Single and paired edits of a nanobody designed against a HicA family toxin

The target was a type II toxin-antitoxin system HicA family toxin from Actinomycetes.

Target sequence: MTKRQKLLRNIRRQAKKTGVSYRETEGGRHTIVHLGIGRPVPIPRHNEIPERTTEAIYKETEEYLGKRWWKQ

Starting nanobody (VHH), numbered sequentially along the chain: EVQLVESGGGVVQPGGSLRLSCAASGFAISTHATYWYRQAAGIERELIASIYNTGKTEYADSVKGRFTISRDNSENTMYLQMNSLRAEDTGLYYCVKLTEVTVSPSPYNPSGHWGQGTLVTVSS

Modelled complex:
């Protein structure tokens, strides 16, 4: 399990490091992370996120933030 | 220190083409996303094109198919090729390296290193 706040912090930090625009909006069951012009990445609102879901979220960010950036 | 300098703006007729350049210094353009914004008189700045350090590009719908962002990492320079220009493309064009991440939508004037702008006028 990965804490939701840690997942968001990691994405925000990498976005800042690489200069990618980052916005959050709130959907029904999800926080929506927007990278770039309009790429939505839904994040579950649970405090703890399963590792399979965490990995899938990170992979959705690769096009913007770098290949396997979270594996550094 | 980070600097971005735009050039290549000018006056063209509708249907014409221009190529804008953005010379970067103080950072390697290959390591950060960089952006083109434009601003027409009396209107908020509009993000029109992005190129990411991964090589991915994105465009606003208003320019998609007509404009192409590119970069030359060896020259540390980003370009915007503008084809099929229209009167509504008239405005001041900026290149930008963003420095802040916002939690709420604010599309107009993000914090970053901005160039001075280069003026593009499309008129007959």
């Amino acid at each position: 399990m990965t804490k939701r706040q840690k997942l968001l912090r990691n994405i925000r930090r990498q976005a800042k490091k690489t200069g990618v625009s980052y916005r959050e909006t709130e959907g029904g069951r999800h926080t929506i992370v927007h990278l770039g012009i309009g790429r939505p990445v839904p994040i579950p609102r649970h405090n703890e996120i399963p590792e399979r879901t965490t990995e899938a979220i990170y992979k959705e960010t690769e096009e913007y933030l770098g290949k396997r950036w979270w594996k550094q | 220190e980070v600097q971005l300098v735009e050039s290549g703006g000018g006056v063209v007729q509708p249907g014409g083409s221009l190529r804008l350049s953005c010379a970067a210094s103080g950072f390697a353009i290959s390591t950060h996303a960089t952006y083109w914004y434009r601003q027409a008189a009396g209107i908020e700045r509009e993000l029109i094109a992005s190129i990411y350090n991964t090589g991915k590009t994105e465009y606003a719908d208003s320019v998609k198919g007509r404009f192409t962002i590119s970069r030359d990492n060896s020259e540390n320079t980003m370009y915007l090729q503008m084809n099929s220009l229209r009167a509504e493309d008239t405005g001041l064009y900026y290149c930008v390296k963003l420095t802040e991440v916002t939690v709420s939508p604010s599309p107009y004037n993000p914090s970053g290193h901005w160039g001075q702008g280069t003026l593009v006028t499309v008129s007959s």

All structures were modeled, and every binding effect is a prediction rather than a measurement.

Round 1. The paired edits p.Tyr35Leu + p.Val101Ile gave a large predicted loss against the starting design. In CDR1, Tyr35 had hydrogen-bonded to the backbone of target Gly19 and Ser21, while Val101 in CDR3 had rested against target Ala15 and Lys16. The variant could not be placed reliably on the toxin. Leucine lacks the tyrosine hydroxyl, which was a plausible cause, although neither edit was tested alone.

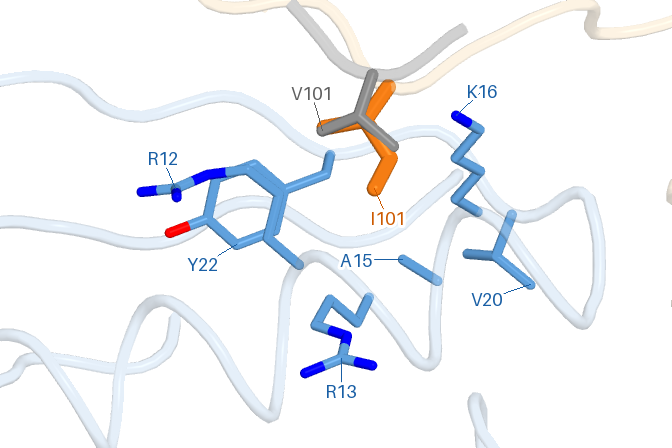
Close-up of p.Val101Ile, with the old side chain in gray, the new one in orange, and target residues including Ala15, Lys16 and Tyr22 in blue. Only one of the repeated predictions is pictured each time, with dashes for its possible hydrogen bonds; some don't hold up in repeat predictions, and the text doesn't count them.

Round 2. The CDR1 variant p.Thr31Gln + p.His32Glu underperformed the starting design in silico. Binder His32 had packed against Thr18 in a target helix, a residue that binder Thr31 only grazed. No dependable binding mode emerged after the change. A carboxylate may have been a poor substitute for the ring on that surface, but its effect could not be separated from that of Gln31.

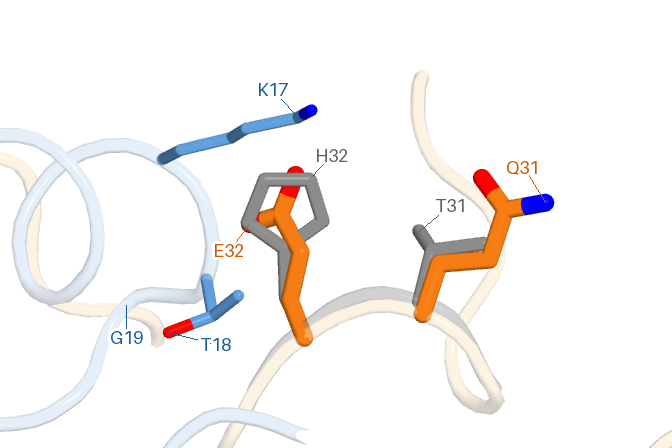
The edits p.Thr31Gln + p.His32Glu beside target Lys17, Thr18 and Gly19.

Round 3. In CDR2, p.Ser50Ile + p.Tyr52Ser produced a predicted loss. Binder Ser50 had made only marginal contact with target Ile37, whereas Tyr52 had laid its ring against target Val20, Gly36 and Tyr64. The variant's position on the target was uncertain. Serine is too small to replace that aromatic packing, which may explain the result, though the branched Ile50 could also have contributed.

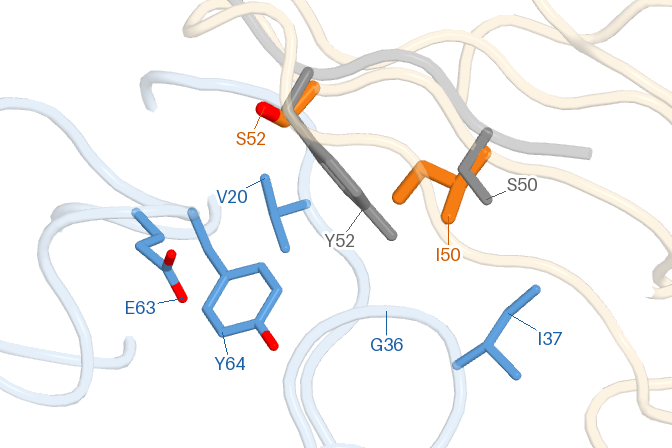
The edits p.Ser50Ile + p.Tyr52Ser with target Val20, Gly36, Ile37 and Tyr64.

Round 4. The CDR2 edit p.Thr54His left predicted binding essentially unchanged and was not kept. Binder Thr54 had packed against target Glu63 and hydrogen-bonded to its backbone. Histidine preserved that bond and shifted its packing to target Tyr64, so the exchange appeared to be an even one.

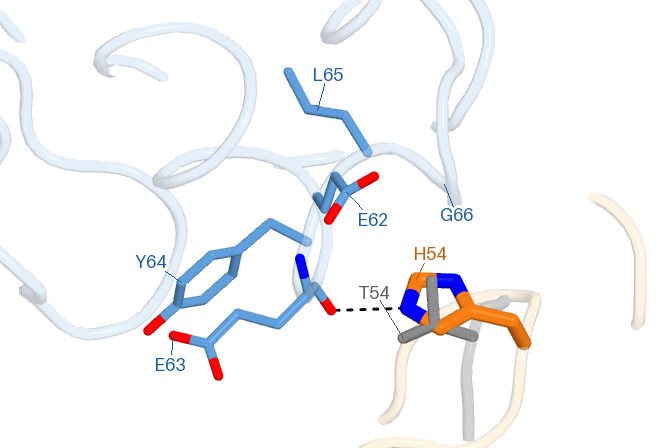
The edit p.Thr54His alongside target residues Glu62 to Gly66.

Round 5. With p.Val101Arg in CDR3, the nanobody underperformed the starting design in silico. Valine had offered a compact nonpolar surface to Ala15 and Lys16 of the target helix, and the arginine variant yielded no trustworthy complex. Because that helix carries both Arg12 and Lys16, repulsion between positive charges was a reasonable inference.

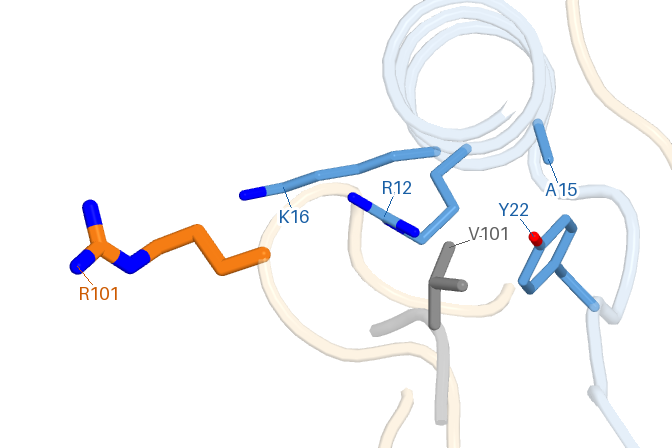
The p.Val101Arg variant laid onto the earlier design's pose, with target Arg12, Ala15, Lys16 and Tyr22.

Round 6. At the same position, p.Val101Trp was neutral in silico, and valine stayed. The indole retained the contacts with target Ala15 and Lys16 and also reached target Arg12 and Tyr22. The site apparently had room for a large uncharged side chain, but the broader contact brought no predicted advantage.

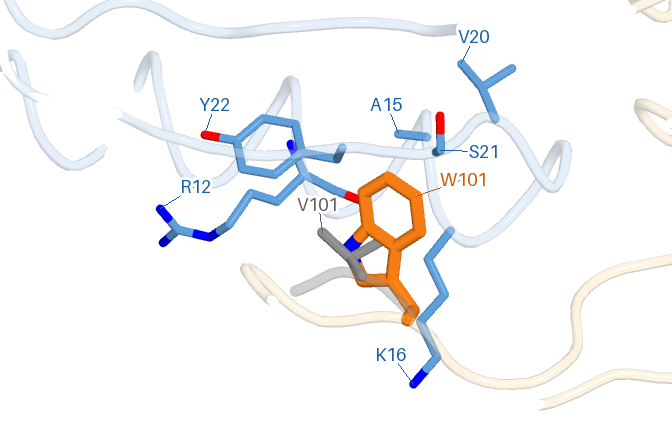
The edit p.Val101Trp with target Arg12, Ala15, Lys16 and Tyr22.

Round 7. The CDR3 edit p.Thr102Ser made no appreciable difference to the prediction and was set aside. Threonine and serine each only brushed Tyr22 on a target strand, suggesting that the removed methyl group had contributed little.

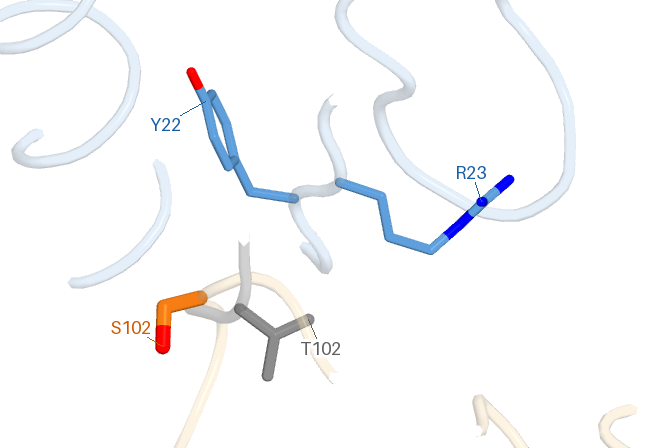
The edit p.Thr102Ser near target Tyr22 and Arg23.

Round 8. Combining p.Lys56Arg + p.Glu58Tyr in CDR2 led to a predicted loss. Binder Lys56 had formed a salt bridge with target Glu63 and lain against Glu63 and Tyr64. Binder Glu58 had contacted target Ile37 and Tyr64, hydrogen-bonding to the backbone of the first and the side chain of the second. The edited complex was too uncertain to interpret. Arginine keeps the positive charge, so its different shape, the bulk of tyrosine, or both may have been responsible.

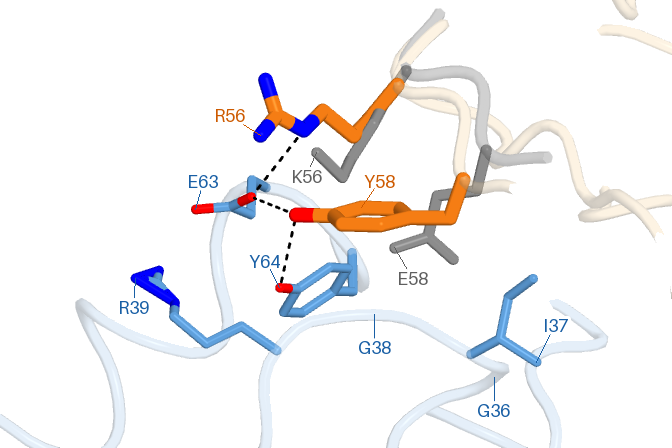
The edits p.Lys56Arg + p.Glu58Tyr with target Ile37, Gly38, Glu63 and Tyr64.

Round 9. The CDR2 edit p.Thr54Asn underperformed the starting design by a wide margin in silico. Threonine had supplied packing and a backbone hydrogen bond at target Glu63, whereas the asparagine variant had no well-defined placement. Asparagine can also donate hydrogen bonds, and the larger histidine had been tolerated, so the contacts did not explain this result.

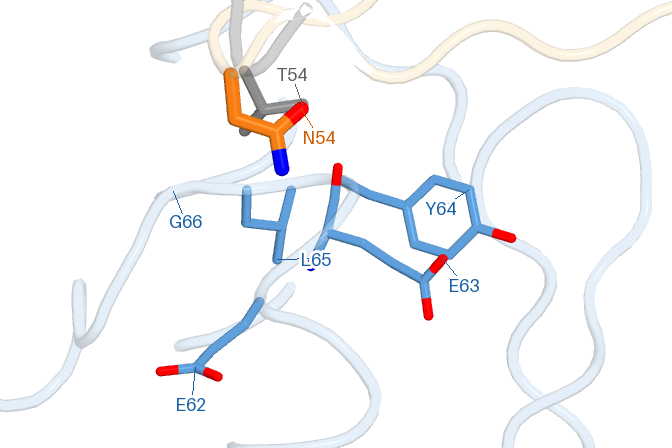
The edit p.Thr54Asn beside target residues Glu62 to Gly66.

Round 10. The CDR2 pair p.Glu58Ile + p.Tyr59Val roughly matched the starting design in silico and was not carried forward. Binder Ile58 gave up the glutamate's hydrogen bonds and packed against Ile37 and Gly38 in a target loop, while Val59, like the tyrosine before it, scarcely reached target Ile37. Binder Tyr52 also gained a hydrogen bond to the backbone of target Leu35. The new contacts may have offset those lost.

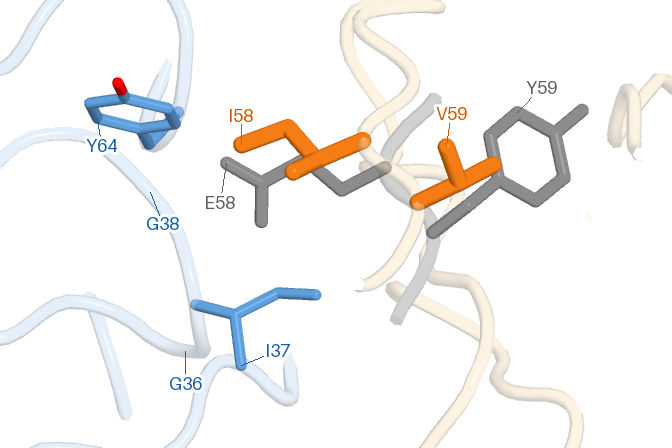
The edits p.Glu58Ile + p.Tyr59Val with target Gly36, Ile37, Gly38 and Tyr64.

Round 11. Introducing p.Ser50Gln into CDR2 brought a large predicted gain, and this variant became the best design so far. Where serine had hardly met target Ile37, glutamine packed against Gly36 and Ile37 and hydrogen-bonded to the Ile37 backbone. Nearby, binder Tyr52 gained hydrogen bonds to the backbone of target Leu35 and Gly38. Binder Glu58 lost its bond to the Ile37 backbone and its contacts with target Tyr64, but now touched Gly38. The longer side chain probably spanned a gap, bringing an amide within reach of the exposed main chain of this glycine-rich loop.

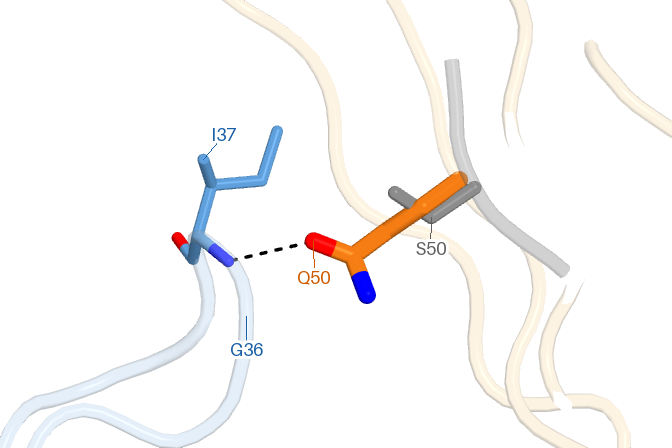
The edit p.Ser50Gln beside target Gly36 and Ile37.

Round 12. Added to the Gln50 design, the CDR3 edit p.Val103Gln had no clear predicted effect and was dropped. In the best design so far, Val103 packed against target Ser21 and Arg23 and shared a main-chain hydrogen bond with target Tyr22. Glutamine kept only a glancing contact with Tyr22, while binder Thr102 gained packing against target Arg12, which may have compensated.

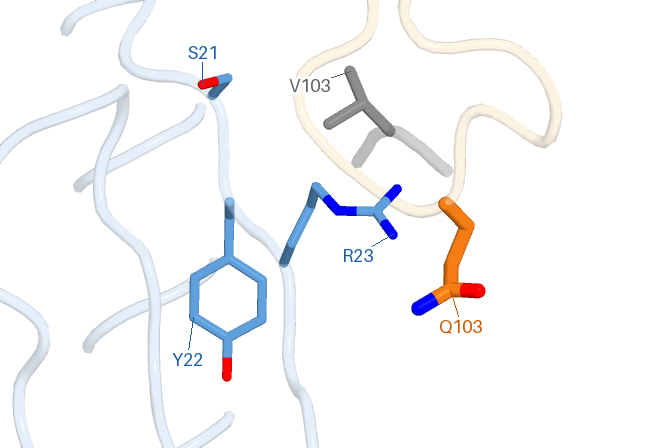
The edit p.Val103Gln with target Ser21, Tyr22 and Arg23.

Round 13. The p.Ser104Gln variant performed on a par with the best design so far in silico, and serine was retained. Neither side chain at this CDR3 position made persistent contact with the target, consistent with a site outside the binding surface.

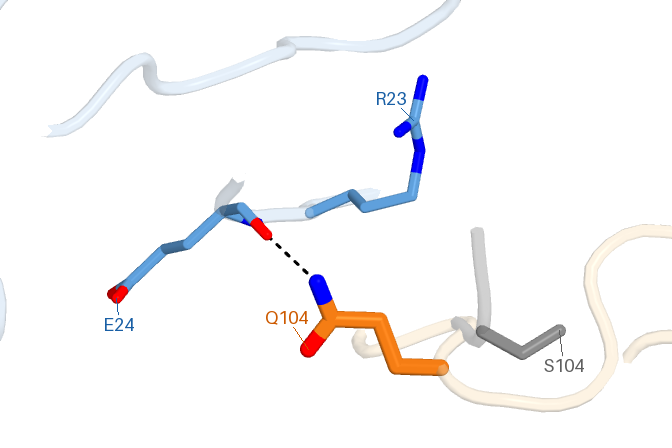
The edit p.Ser104Gln with target Arg23 and Glu24.

Round 14. The CDR2 edit p.Thr54Leu resulted in a predicted loss relative to the best design so far. Leucine packed against target Gly66 and Lys67, but the threonine's packing and backbone hydrogen bond at target Glu63 were gone. Together with the neutral histidine variant, this suggested that the bond mattered, although the asparagine result indicated that merely offering a donor was not enough.

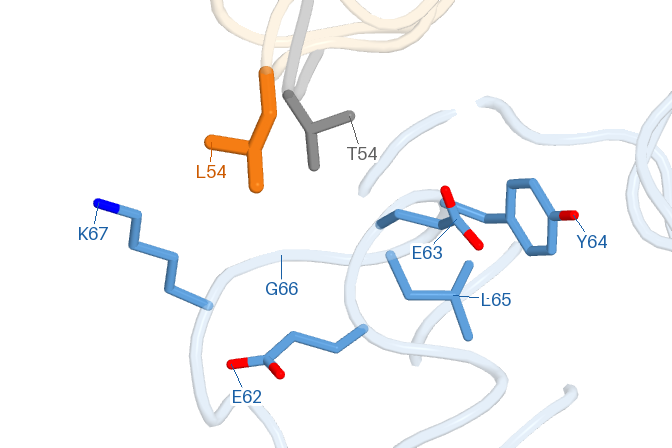
The edit p.Thr54Leu with target Glu63, Tyr64, Gly66 and Lys67.

Round 15. The variant carrying p.His32Gln + p.Tyr59Phe outperformed the best design so far in silico, and both edits were kept alongside Gln50. In CDR1, Gln32 hydrogen-bonded to the backbone of target Lys17 and packed against Thr18, just as histidine had in the Gln50 design. In CDR2, Phe59 remained at the fringe of target Ile37, as tyrosine had been. These unchanged contacts did not account for the predicted gain, and neither edit could be credited alone.

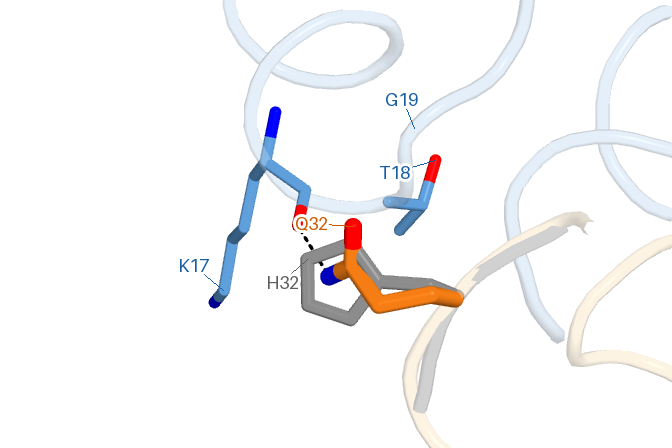
The edit p.His32Gln beside target Lys17, Thr18 and Gly19.

Round 16. With p.Glu58Asp in CDR2, predicted binding stayed about level, so glutamate remained. Aspartate preserved the packing against target Ile37 and Gly38 and added a hydrogen bond to the Gly38 backbone. The shorter acid seemed to fit equally well, and the added bond may have done little more than replace one to water.

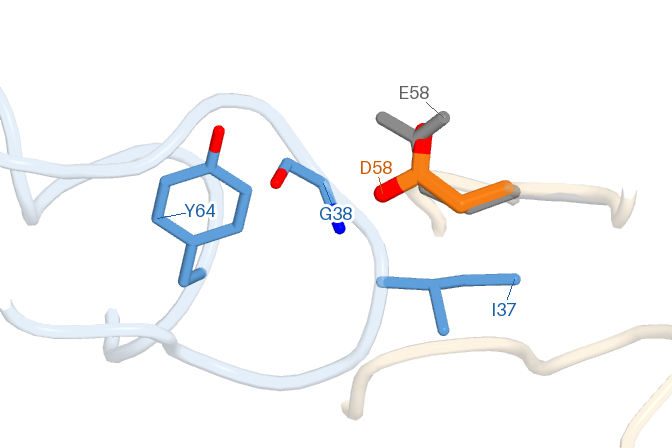
The edit p.Glu58Asp with target Ile37, Gly38 and Tyr64.

Round 17. The CDR2 edit p.Asn53Ile yielded a predicted gain over the best design so far and was adopted. Both side chains lay against target Thr18, and binder Tyr52 lost its packing against target Leu35. Isoleucine may have suited the threonine's methyl group better and been easier to bury than an amide, although the contacts alone did not establish this.

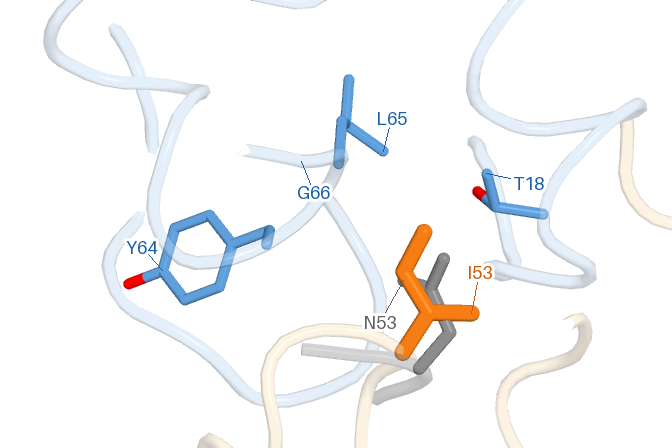
The edit p.Asn53Ile with target Thr18, Tyr64, Leu65 and Gly66.

The best design overall carried p.His32Gln + p.Ser50Gln + p.Asn53Ile + p.Tyr59Phe. It far outperformed the starting nanobody in silico, and its interface was modeled with confidence.

Final sequence: EVQLVESGGGVVQPGGSLRLSCAASGFAISTQATYWYRQAAGIERELIAQIYITGKTEFADSVKGRFTISRDNSENTMYLQMNSLRAEDTGLYYCVKLTEVTVSPSPYNPSGHWGQGTLVTVSS

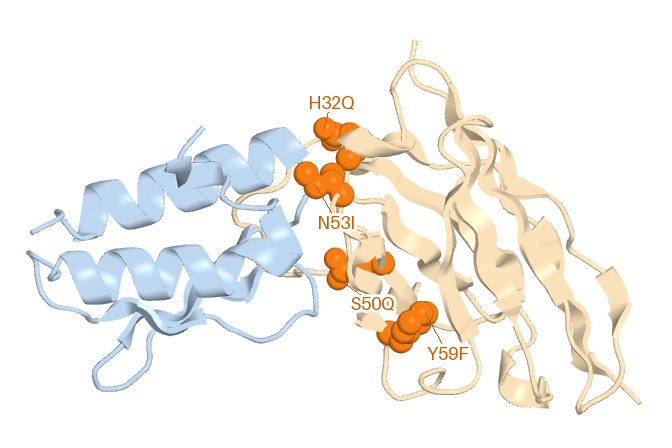
The whole final complex, with the target in pale blue, the binder in pale orange, and side chains that differ from the start as orange spheres.

Taken together, the predictions favored a binder that hydrogen-bonded to the target's exposed backbone and packed closely around those bonds. The clearest preference was for glutamine at binder position 50, reaching the target's Gly36 and Ile37. Beside it, binder Tyr52 bonded to the backbone of target Leu35 and Gly38 and covered Val20 and Tyr64, while framework Leu47 rested on target Ile37. Around target Lys17 to Ser21, binder Gln32, Ala33 and Tyr35 supplied further bonds to the backbone, Leu98 added packing, and nonpolar Ile53 was preferred to asparagine. Gln32 was favored in combination with Phe59, neither having been tested alone. At target Glu63, the models paired a salt bridge from binder Lys56 with a backbone bond from position 54, where threonine or histidine served. In CDR3, position 101 accepted valine or tryptophan against the target helix, and the main chain of Val101 and Val103 bonded to that of target Tyr22.

The predictions argued against arginine at binder position 101, beside the basic helix, and against asparagine or leucine at 54. They also disfavored the paired edits that removed Tyr35 or Tyr52, put glutamate at 32, or combined Arg56 with Tyr58, although individual responsibility was unresolved. Aspartate at 58, isoleucine there together with Val59, and the edits tried at 102 to 104 were tolerated without predicted benefit.